Designing a small binder for an actinomycete ACT domain protein

What does this site ask of a binder? The target is an ACT domain-containing protein from Actinomycetes, and the surface in question joins two unlike neighbours. One is a helix with small and greasy residues, Ala84, Ala88 and Ile91, with Asp92 close by. The other is a strand running from Arg100 to Asn105, whose backbone can pair with a strand from a partner. Arginines crowd the area: Arg95, Arg100, Arg103, Arg106 and Arg135. A binder therefore has to cover grease, pair with a strand and answer a good deal of positive charge, all at once.

The target reads: MQEETVGLRERPGSAQERLIPTLKDRAAADDASPTPQDLEVQVPSTPHALADLARAIGDAGVSLEGGGMFAPGTAHYLVSVPDASASASVIDAVRRAGARSVRMNRVVLAPLDQETPGQLGALLTRLADAGVWVRTQYSDHAGALVLVVDAADFDAAHSIVASWESLR

The starting binder, a 76-residue miniprotein, reads: MEKAKKKFKKKLEENGLPPVEELEKVETPEELIKVIMKFLEENADKFEGGGDGPPDYTIDFENPGELKLPPPKKKR

Predicted starting complex, target first:
């Protein structure tokens, strides 16, 4: 059994991996955490594929902030990697775990008011009216909407979400 | 591994990107991934025409050294 490392909540500074150098060696302060990215993985067709991937990502010291499988054979993991070295580590871990390929996607995060119904539909409508194609959509562990769009649409999607948030 | 290095070199040339001298020292897939990630970090602006941060990318582990870059930034 891997270390039972259920931190205080998800891992709010209470992760059992407090011995991980990245938590103790970050001189840039804890508030400078990198913007998360969507790690999109093409998985082999075996019953252990997802378990192997999730274990490998965890062993690389990367916490999952969200994710899911929304189409057969494709897993999405929301991760925060601070630099190229951390990215290389998680990508190599995913390769060793048997992934066929990996795509790294920028994400647009949209906090939604959990007390107001219909916000998802309203925001997605704004994106659609602007011609933004959303490829993948889910929620992170904090309840924020996570959007993966075509790279060419990223700036537009980011601006639309920022404008949406100011109207709230 | 040598095939993977040749593919990566060819991809860089096809996209007008600078060569990576450290590539000749690469002997393992982990080393290749490190070289690729460092290259993407150092050349992020060349993939998006001056955008911030690294571009979206794809690595195909059945064809190591193959790198798929995003399209150029669209005008709106």

How does the starting binder meet that surface? Its third helix lays Ile33, Lys34 and Met37 against the target's helix, while Glu41 bonds to the backbone of Ala84. Its strand pairs backbone to backbone with the target through Tyr57, Ile59 and Phe61. Phe61 also covers Ile91, Arg95 and the stretch from Ala99 to Val102, and Asp56 and Glu62 form salt bridges with Arg106 and Arg100.

How far can all this be trusted? Both the structures and the verdicts on binding are computed, probably sensible estimates from a structure prediction model, and nothing here has been measured.

Were the binder to carry Pro54Gln, Asp56Glu and Tyr57Phe, how would it fare against the target relative to the starting design? Likely better, so this candidate becomes the current lead. Asp56 has a salt bridge with Arg106; Glu56 has one with Arg103 instead, while its side chain still bonds to the backbone of Arg106. Phe57 keeps the packing on Ile91 and Met104 and the backbone pairing that Tyr57 had. Residue 54, in the loop, makes only light contact either way. The longer acid may simply reach another arginine, but the three substitutions arrive together and none can be credited alone.

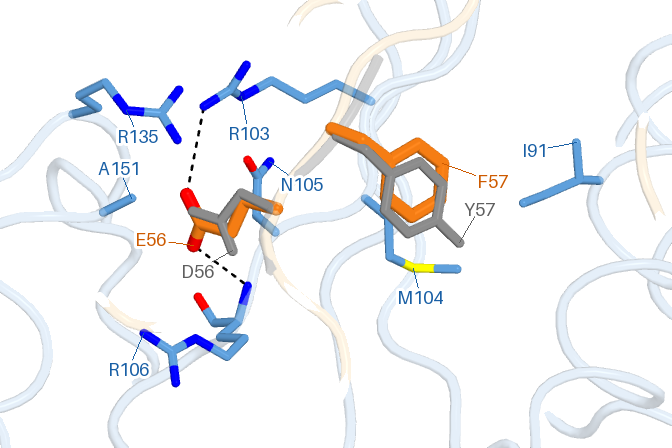
Asp56Glu and Tyr57Phe in close-up, with the old side chains gray, the new ones orange and target residues including Ile91, Arg103, Met104 and Arg106 blue. Dashes in these pictures mark polar contacts in a single prediction; the text goes by what most predictions agree on, which may be fewer bonds.

Is the Phe61Tyr candidate going to bind the target worse? Yes, the prediction is worse, and the lead stays as it is. Phe61 sits just past the binder's strand, packed on Ile91, Arg95 and residues 99 to 102. Tyr61 keeps most of that packing and the backbone pairing with Arg100, and its side chain gains a bond to the backbone of Ile91. Yet the whole binder shifts in the model. Perhaps the added hydroxyl is awkward in a place that a plain aromatic ring fills well.

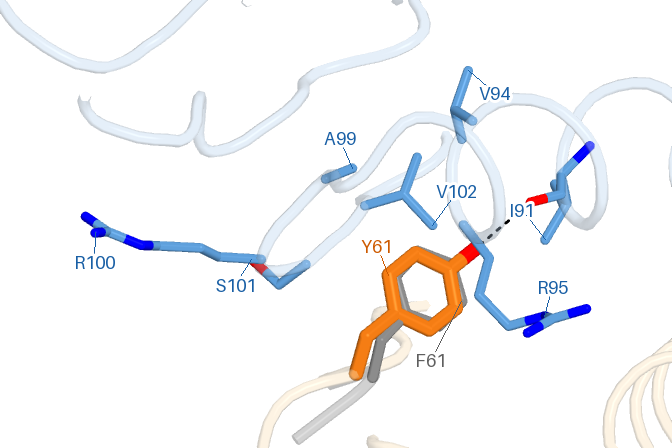
Phe61Tyr in close-up, with target residues including Ile91, Arg95, Arg100 and Val102.

Would Ile59Phe together with Phe61Ser help or hurt the interaction with the target? Neither, really: the candidate is predicted to be about level with the lead, which is kept. Ser61 has no steady contact, but the binder shifts and Phe59 takes over the packing on Arg95 and residues 99 to 102, along with the backbone pairing to Arg100. The likely reason for the draw is that an aromatic ring still covers this patch, now supplied from two positions earlier.

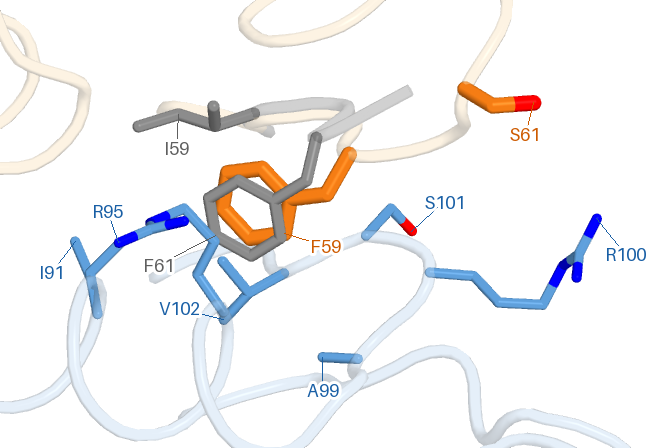
Ile59Phe and Phe61Ser in close-up, the old binder laid onto the new pose, with target residues including Arg95, Ala99, Arg100 and Val102.

Were the binder to carry Ile33Phe and Phe61Ala, how would it fare relative to the current lead? Likely much worse, so neither substitution is kept. On the helix, Phe33 holds the contacts of Ile33 with Ala88, Ile91 and Asp92 and adds Arg95. Ala61, by contrast, touches only Arg95 and Arg100, though its backbone pairing survives. Side-chain bonds from Glu41 to the backbone of Ala84 and from Thr58 to Arg103 also vanish. The lost bulk at 61 is a plausible cause, but the pair is not separated.

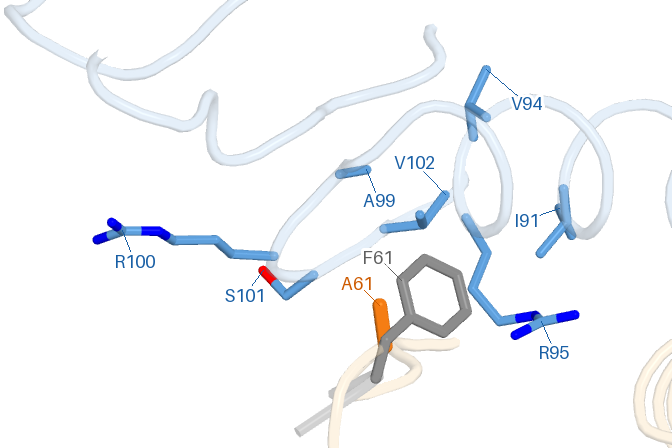
Phe61Ala in close-up, with target residues including Ile91, Arg95, Arg100 and Val102.

Is the candidate with Met37Phe, Gln54Glu and Phe61Asp going to bind the target worse? Yes, much worse by prediction, and the lead is unchanged. In the lead, Met37 lies on Ala84, Ser87, Ala88 and Ile91, and Phe61 covers its usual patch. The model cannot place the new candidate with any confidence, so its contacts cannot be read. An acid is a poor stand-in for a greasy ring at 61, which may matter here, but the share of each substitution is unknown.

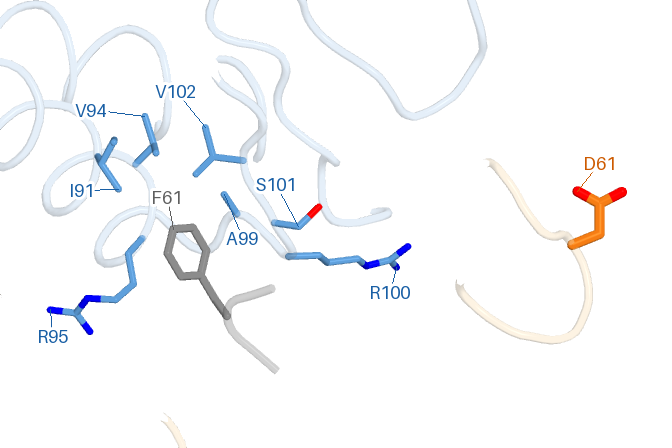
Phe61Asp in close-up, the variant laid onto the earlier design's pose, with target residues including Ile91, Arg95, Arg100 and Val102.

Would Pro55Leu help or hurt the interaction with the target? Help, and by a large margin in the prediction; this candidate becomes the current lead. Pro55 sits in the loop before the strand without steady contact, and Leu55 itself makes only slight contact with Gln37, Met104 and Arg106. The gains are next door: the backbone of Gly51 bonds to Arg106, and the side chain of Gln54 bonds to the backbone of Thr35 and rests on Gln37. Glu56 gives up its contacts with Asn105 and Arg106. Removing a rigid proline may let the loop settle better.

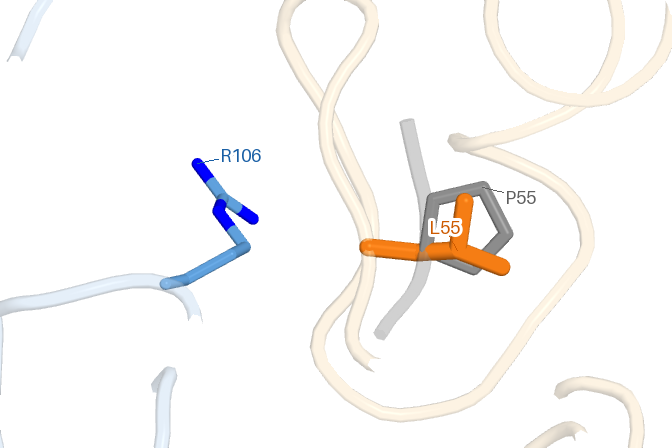
Pro55Leu in close-up, beside the target's Arg106.

Were the binder to carry Glu56Asp, how would it fare relative to the current lead? Likely on par, so the lead keeps its glutamate. Glu56 now has salt bridges with both Arg103 and Arg135. The shorter Asp56 keeps the one with Arg103, loses Arg135, and gains a side-chain bond to the backbone of Arg106. The negative charge remains among arginines, which may be why little changes.

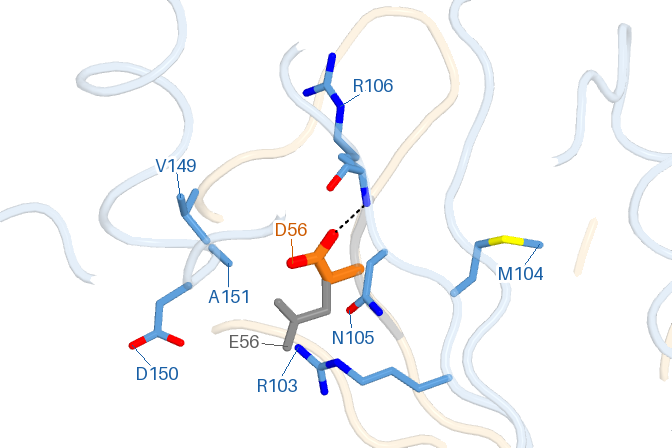
Glu56Asp in close-up, with target residues including Arg103, Asn105, Arg106 and Ala151.

Is the Glu56Arg candidate going to bind the target worse? No, about equally, according to the prediction, and the lead stands. This reverses the charge at 56 and sets Arg56 near the target's Arg103, an unfriendly pairing. Even so, Arg56 finds a salt bridge with Asp150 and a bond to Asn105. The new partners probably offset the lost salt bridges with Arg103 and Arg135.

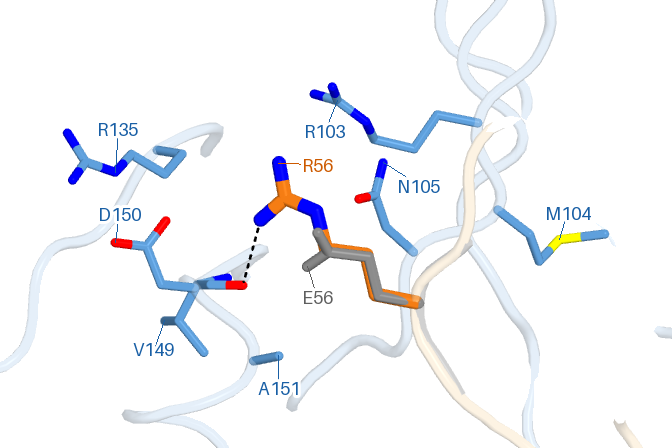
Glu56Arg in close-up, with target residues including Arg103, Asn105, Arg135 and Asp150.

Would Gln54Pro, Glu56Asp and Phe57Tyr, taken together, help or hurt? Hurt, and badly, in the prediction; the lead is unchanged. Pro54 still rests on Gln37 but loses the bond to Thr35 and the contact with Arg106. Tyr57 keeps its backbone pairing with Met104 but no longer packs on Ile91. Glu56Asp alone is predicted to be neutral, so suspicion falls on the other two or on the combination. Proline has no side-chain group to replace glutamine's hydrogen bond, which may be part of it.

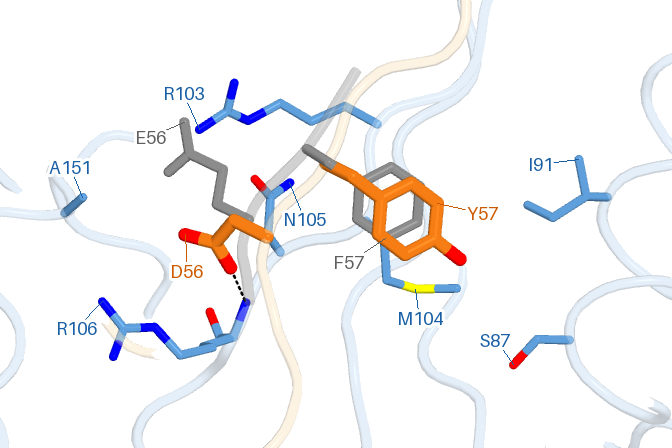
Glu56Asp and Phe57Tyr in close-up, with target residues including Ile91, Arg103, Met104 and Arg106.

Were the binder to carry Thr58Asp, Asp60Glu and Phe61Arg, how would it fare relative to the current lead? Likely much worse, and the lead is retained. The binder shifts in the model. Thr58 loses its packing on Arg103 as Asp58, residue 60 stays a marginal contact, and Arg61 leaves the old aromatic patch, backbone pairing included, to rest on Gly98. Placing a positive charge near Arg95 and Arg100 is a likely problem, though the three substitutions are not tested apart.

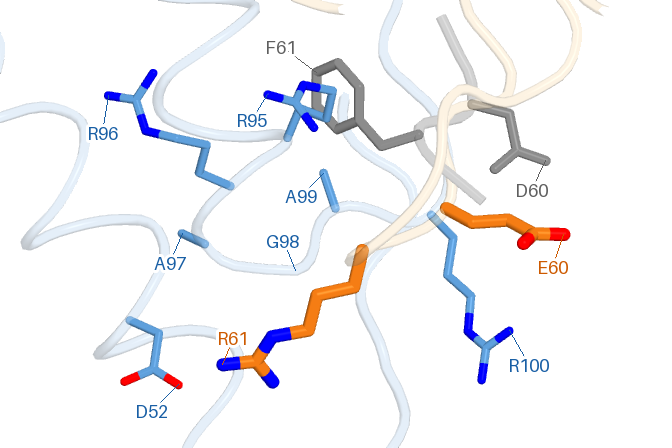
Phe61Arg and Asp60Glu in close-up, the old binder laid onto the new pose, with target residues including Arg95, Gly98, Ala99 and Arg100.

Is the Gln54Arg candidate going to bind the target worse? Yes, worse by prediction, so glutamine stays. Arg54 still packs on Gln37 and Arg106 and adds Thr35, but its side chain no longer bonds to the backbone of Thr35. Nearby, Gly51 and Asp52 let go of Arg106, and Glu56 loses Arg135. The missing hydrogen bond at Thr35 is one possible reason.

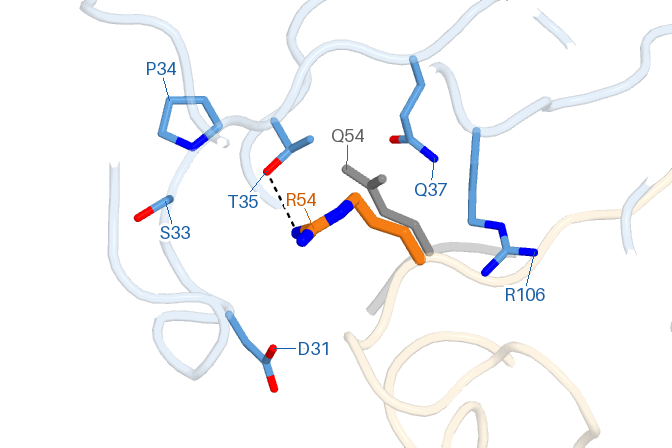
Gln54Arg in close-up, with target residues including Pro34, Thr35, Gln37 and Arg106.

Would Glu30His, Glu56Ile and Asp60Gln help or hurt the interaction? Hurt, with a large predicted loss, and the lead remains. Glu30 sits on the helix close to the target's Asp92, a like charge, while Glu56 holds Arg103 and Arg135. No trustworthy placement emerges for the new candidate. Ile56 cannot form salt bridges, which may contribute, but the cause cannot be assigned to one substitution.

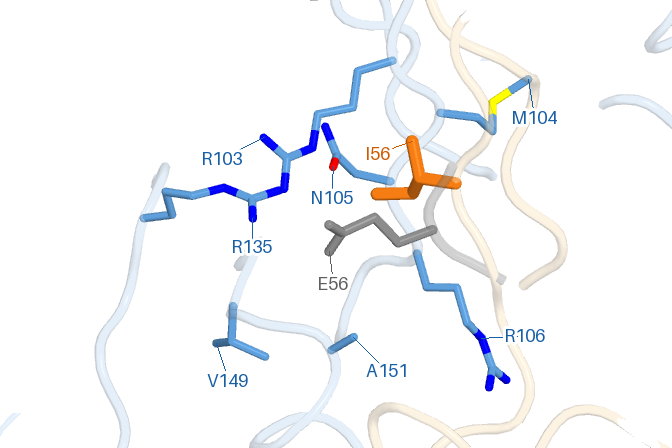
Glu56Ile in close-up, the variant laid onto the earlier design's pose, with target residues including Arg103, Asn105, Arg106 and Arg135.

Were the binder to carry Gly51Gln, Gln54Leu and Glu56Phe, how would it fare relative to the current lead? Likely worse, so the lead holds. Phe56 gains broad packing, on Asn105, Arg106, Asp150, Ala151 and Phe154, and Leu54 packs on Thr35, Gln37 and Arg106. The price is polar: the backbone bond from Gly51 to Arg106, the bond from residue 54 to Thr35 and the salt bridges from 56 all go. Extra greasy contact probably does not repay those losses, whichever substitution weighs most.

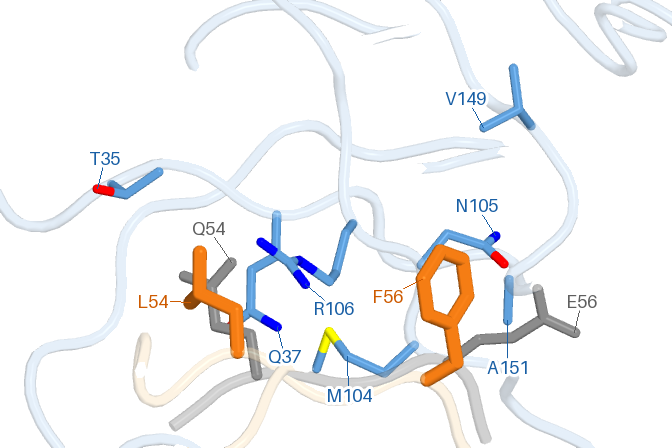
Glu56Phe and Gln54Leu in close-up, with target residues including Thr35, Gln37, Arg106 and Ala151.

Is the candidate with Gln54Ile and Asp60Pro going to bind the target worse? Yes, much worse by prediction, and the lead is unaltered. Gln54 supplies the bond to Thr35, and Asp60 lies in the strand between Ile59 and Phe61, both paired with the target's backbone. The candidate cannot be placed with confidence. Proline often disrupts strands, a reasonable suspect, but Ile54 changes at the same time.

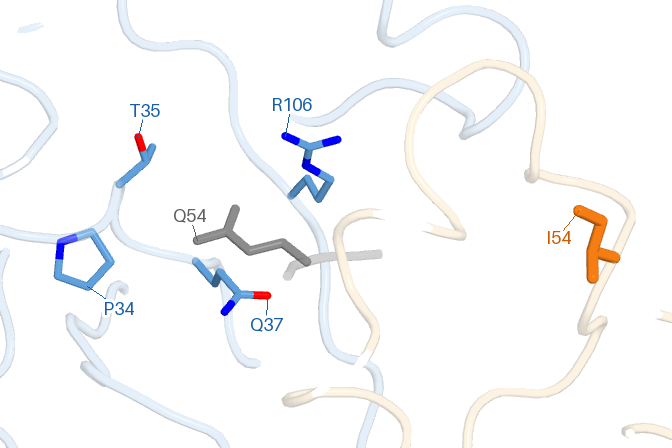
Gln54Ile in close-up, the variant laid onto the earlier design's pose, with target residues Pro34, Thr35, Gln37 and Arg106.

Would Lys38Asp with Pro64Asp help or hurt the interaction with the target? Help, the prediction says, and this candidate becomes the current lead. Residue 38, on the helix, only grazes Ala84 before and after, and residue 64, in a loop, has no steady contact in either form. Elsewhere, Glu56 gains a side-chain bond to the backbone of Ala151, and Glu62 gains backbone pairing with Arg100, while Phe61 loses Ile91. More negative charge may suit an arginine-rich target, but the contacts do not settle the reason.

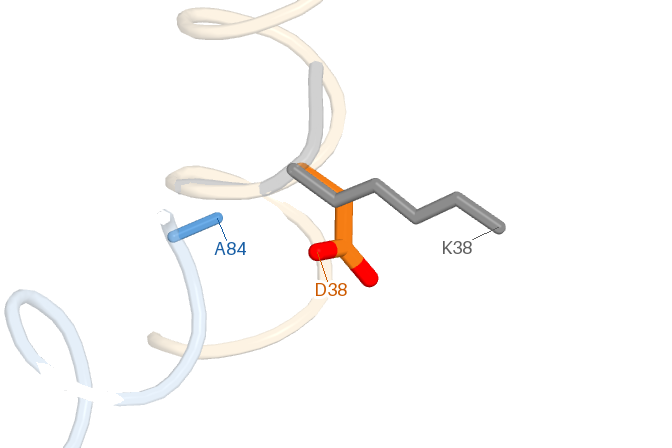
Lys38Asp in close-up, beside the target's Ala84.

Were the binder to carry Ile33Lys and Glu56Ser, how would it fare relative to the current lead? Likely much worse, so both original residues stay. Ile33 packs on Ala88, Ile91 and Asp92, and Glu56 joins Arg103, Arg135 and Ala151. The model gives no dependable placement for the new candidate. A charged lysine is a doubtful replacement for isoleucine on a greasy patch, and serine carries no charge for the arginines; either or both may matter.

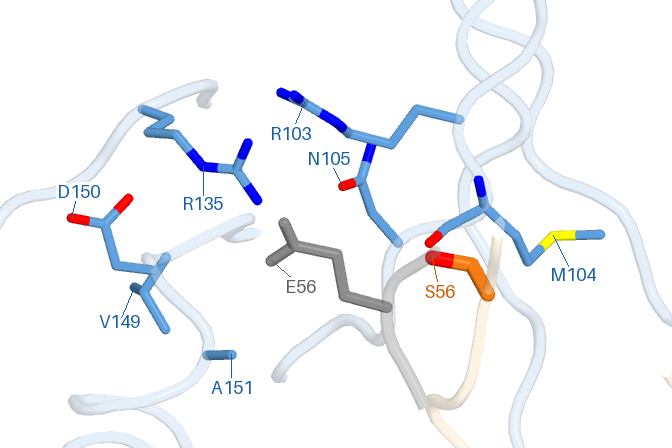
Glu56Ser in close-up, the variant laid onto the earlier design's pose, with target residues including Arg103, Arg135, Asp150 and Ala151.

Is the candidate with Gly49Lys and Glu62Ala going to bind the target worse? Yes, much worse by prediction, and the lead stays put. Gly49 offers a backbone bond to Arg106, which Lys49 replaces with a faint touch. Ala62 keeps the backbone pairing with Arg100 but loses the salt bridge and the packing. Both substitutions make the binder more positive near arginines, a likely handicap, though their shares are not separated.

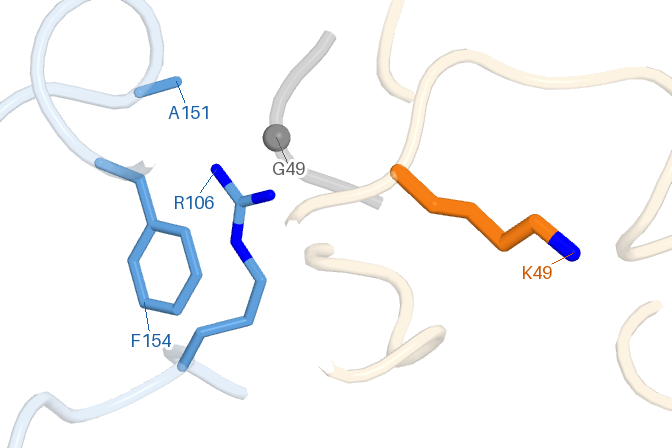
Gly49Lys in close-up, with target residues Arg106, Ala151 and Phe154.

Would Glu30Ala and Gln54Arg help or hurt? Neither, really: the prediction is about level, and the lead is kept. Ala30 barely meets Asp92, where Glu30 packed against it despite the like charge. Arg54 this time keeps the side-chain bond to the backbone of Thr35 and the packing on Gln37 and Arg106, while Glu56 loses its bond to Ala151. Keeping the Thr35 bond may be why arginine costs less here, but the change at 30 clouds the comparison.

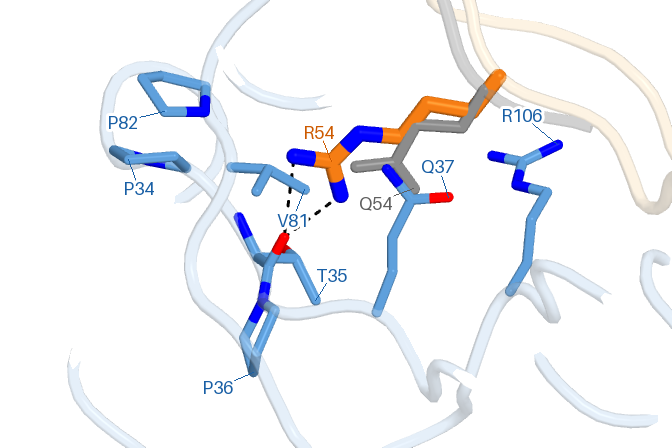
Gln54Arg in close-up, with target residues including Thr35, Gln37, Pro82 and Arg106.

Which design stands at the end? The best is the one that carries Pro54Gln, Pro55Leu, Asp56Glu, Tyr57Phe, Lys38Asp and Pro64Asp, and it is predicted to bind far better than the start. It reads: MEKAKKKFKKKLEENGLPPVEELEKVETPEELIKVIMDFLEENADKFEGGGDGQLEFTIDFENDGELKLPPPKKKR

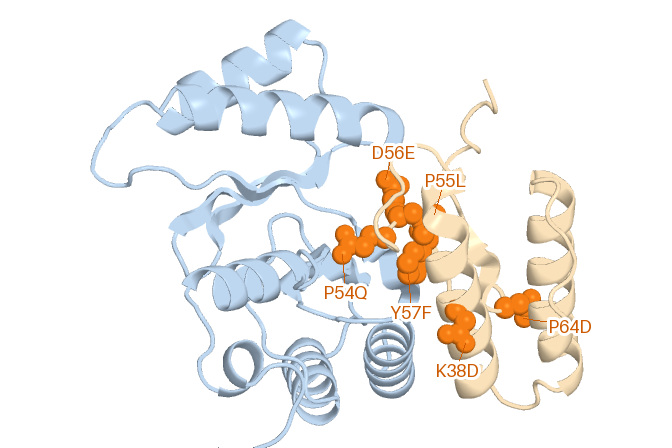
The whole final complex, target pale blue and binder pale orange, with the side chains that differ from the start as orange spheres.

What, then, does this target want from a binder? The predictions favor a greasy helix face, with Ile33 and Met37 against Ala84, Ala88 and Ile91; changes there appear only in losing combinations, so the demand is likely rather than proven. They favor a strand that pairs with the target's backbone through 57, 59 and 61, and a plain aromatic ring over Arg95 to Val102. Phe61 does this best, Tyr61 is weaker, and Phe59 can apparently stand in.

In the loop, leucine at 55 has the clearest support, since it is tested alone. Position 54 suits a side chain that bonds to the backbone of Thr35; glutamine does so reliably, arginine less so. Position 56 accepts Glu, Asp or Arg, each finding a charged partner, whereas Ile, Phe and Ser appear only in losing combinations. Gly49, Gly51 and Glu62 look worth keeping for their links to Arg106 and Arg100, and acids at 38 and 64 help as a pair for reasons still unclear. What to avoid, on this evidence, is small or charged residues at 61 with no ring nearby to compensate, and, more tentatively, proline at 54 or 60 and added positive charge facing the arginines without an acid in reach.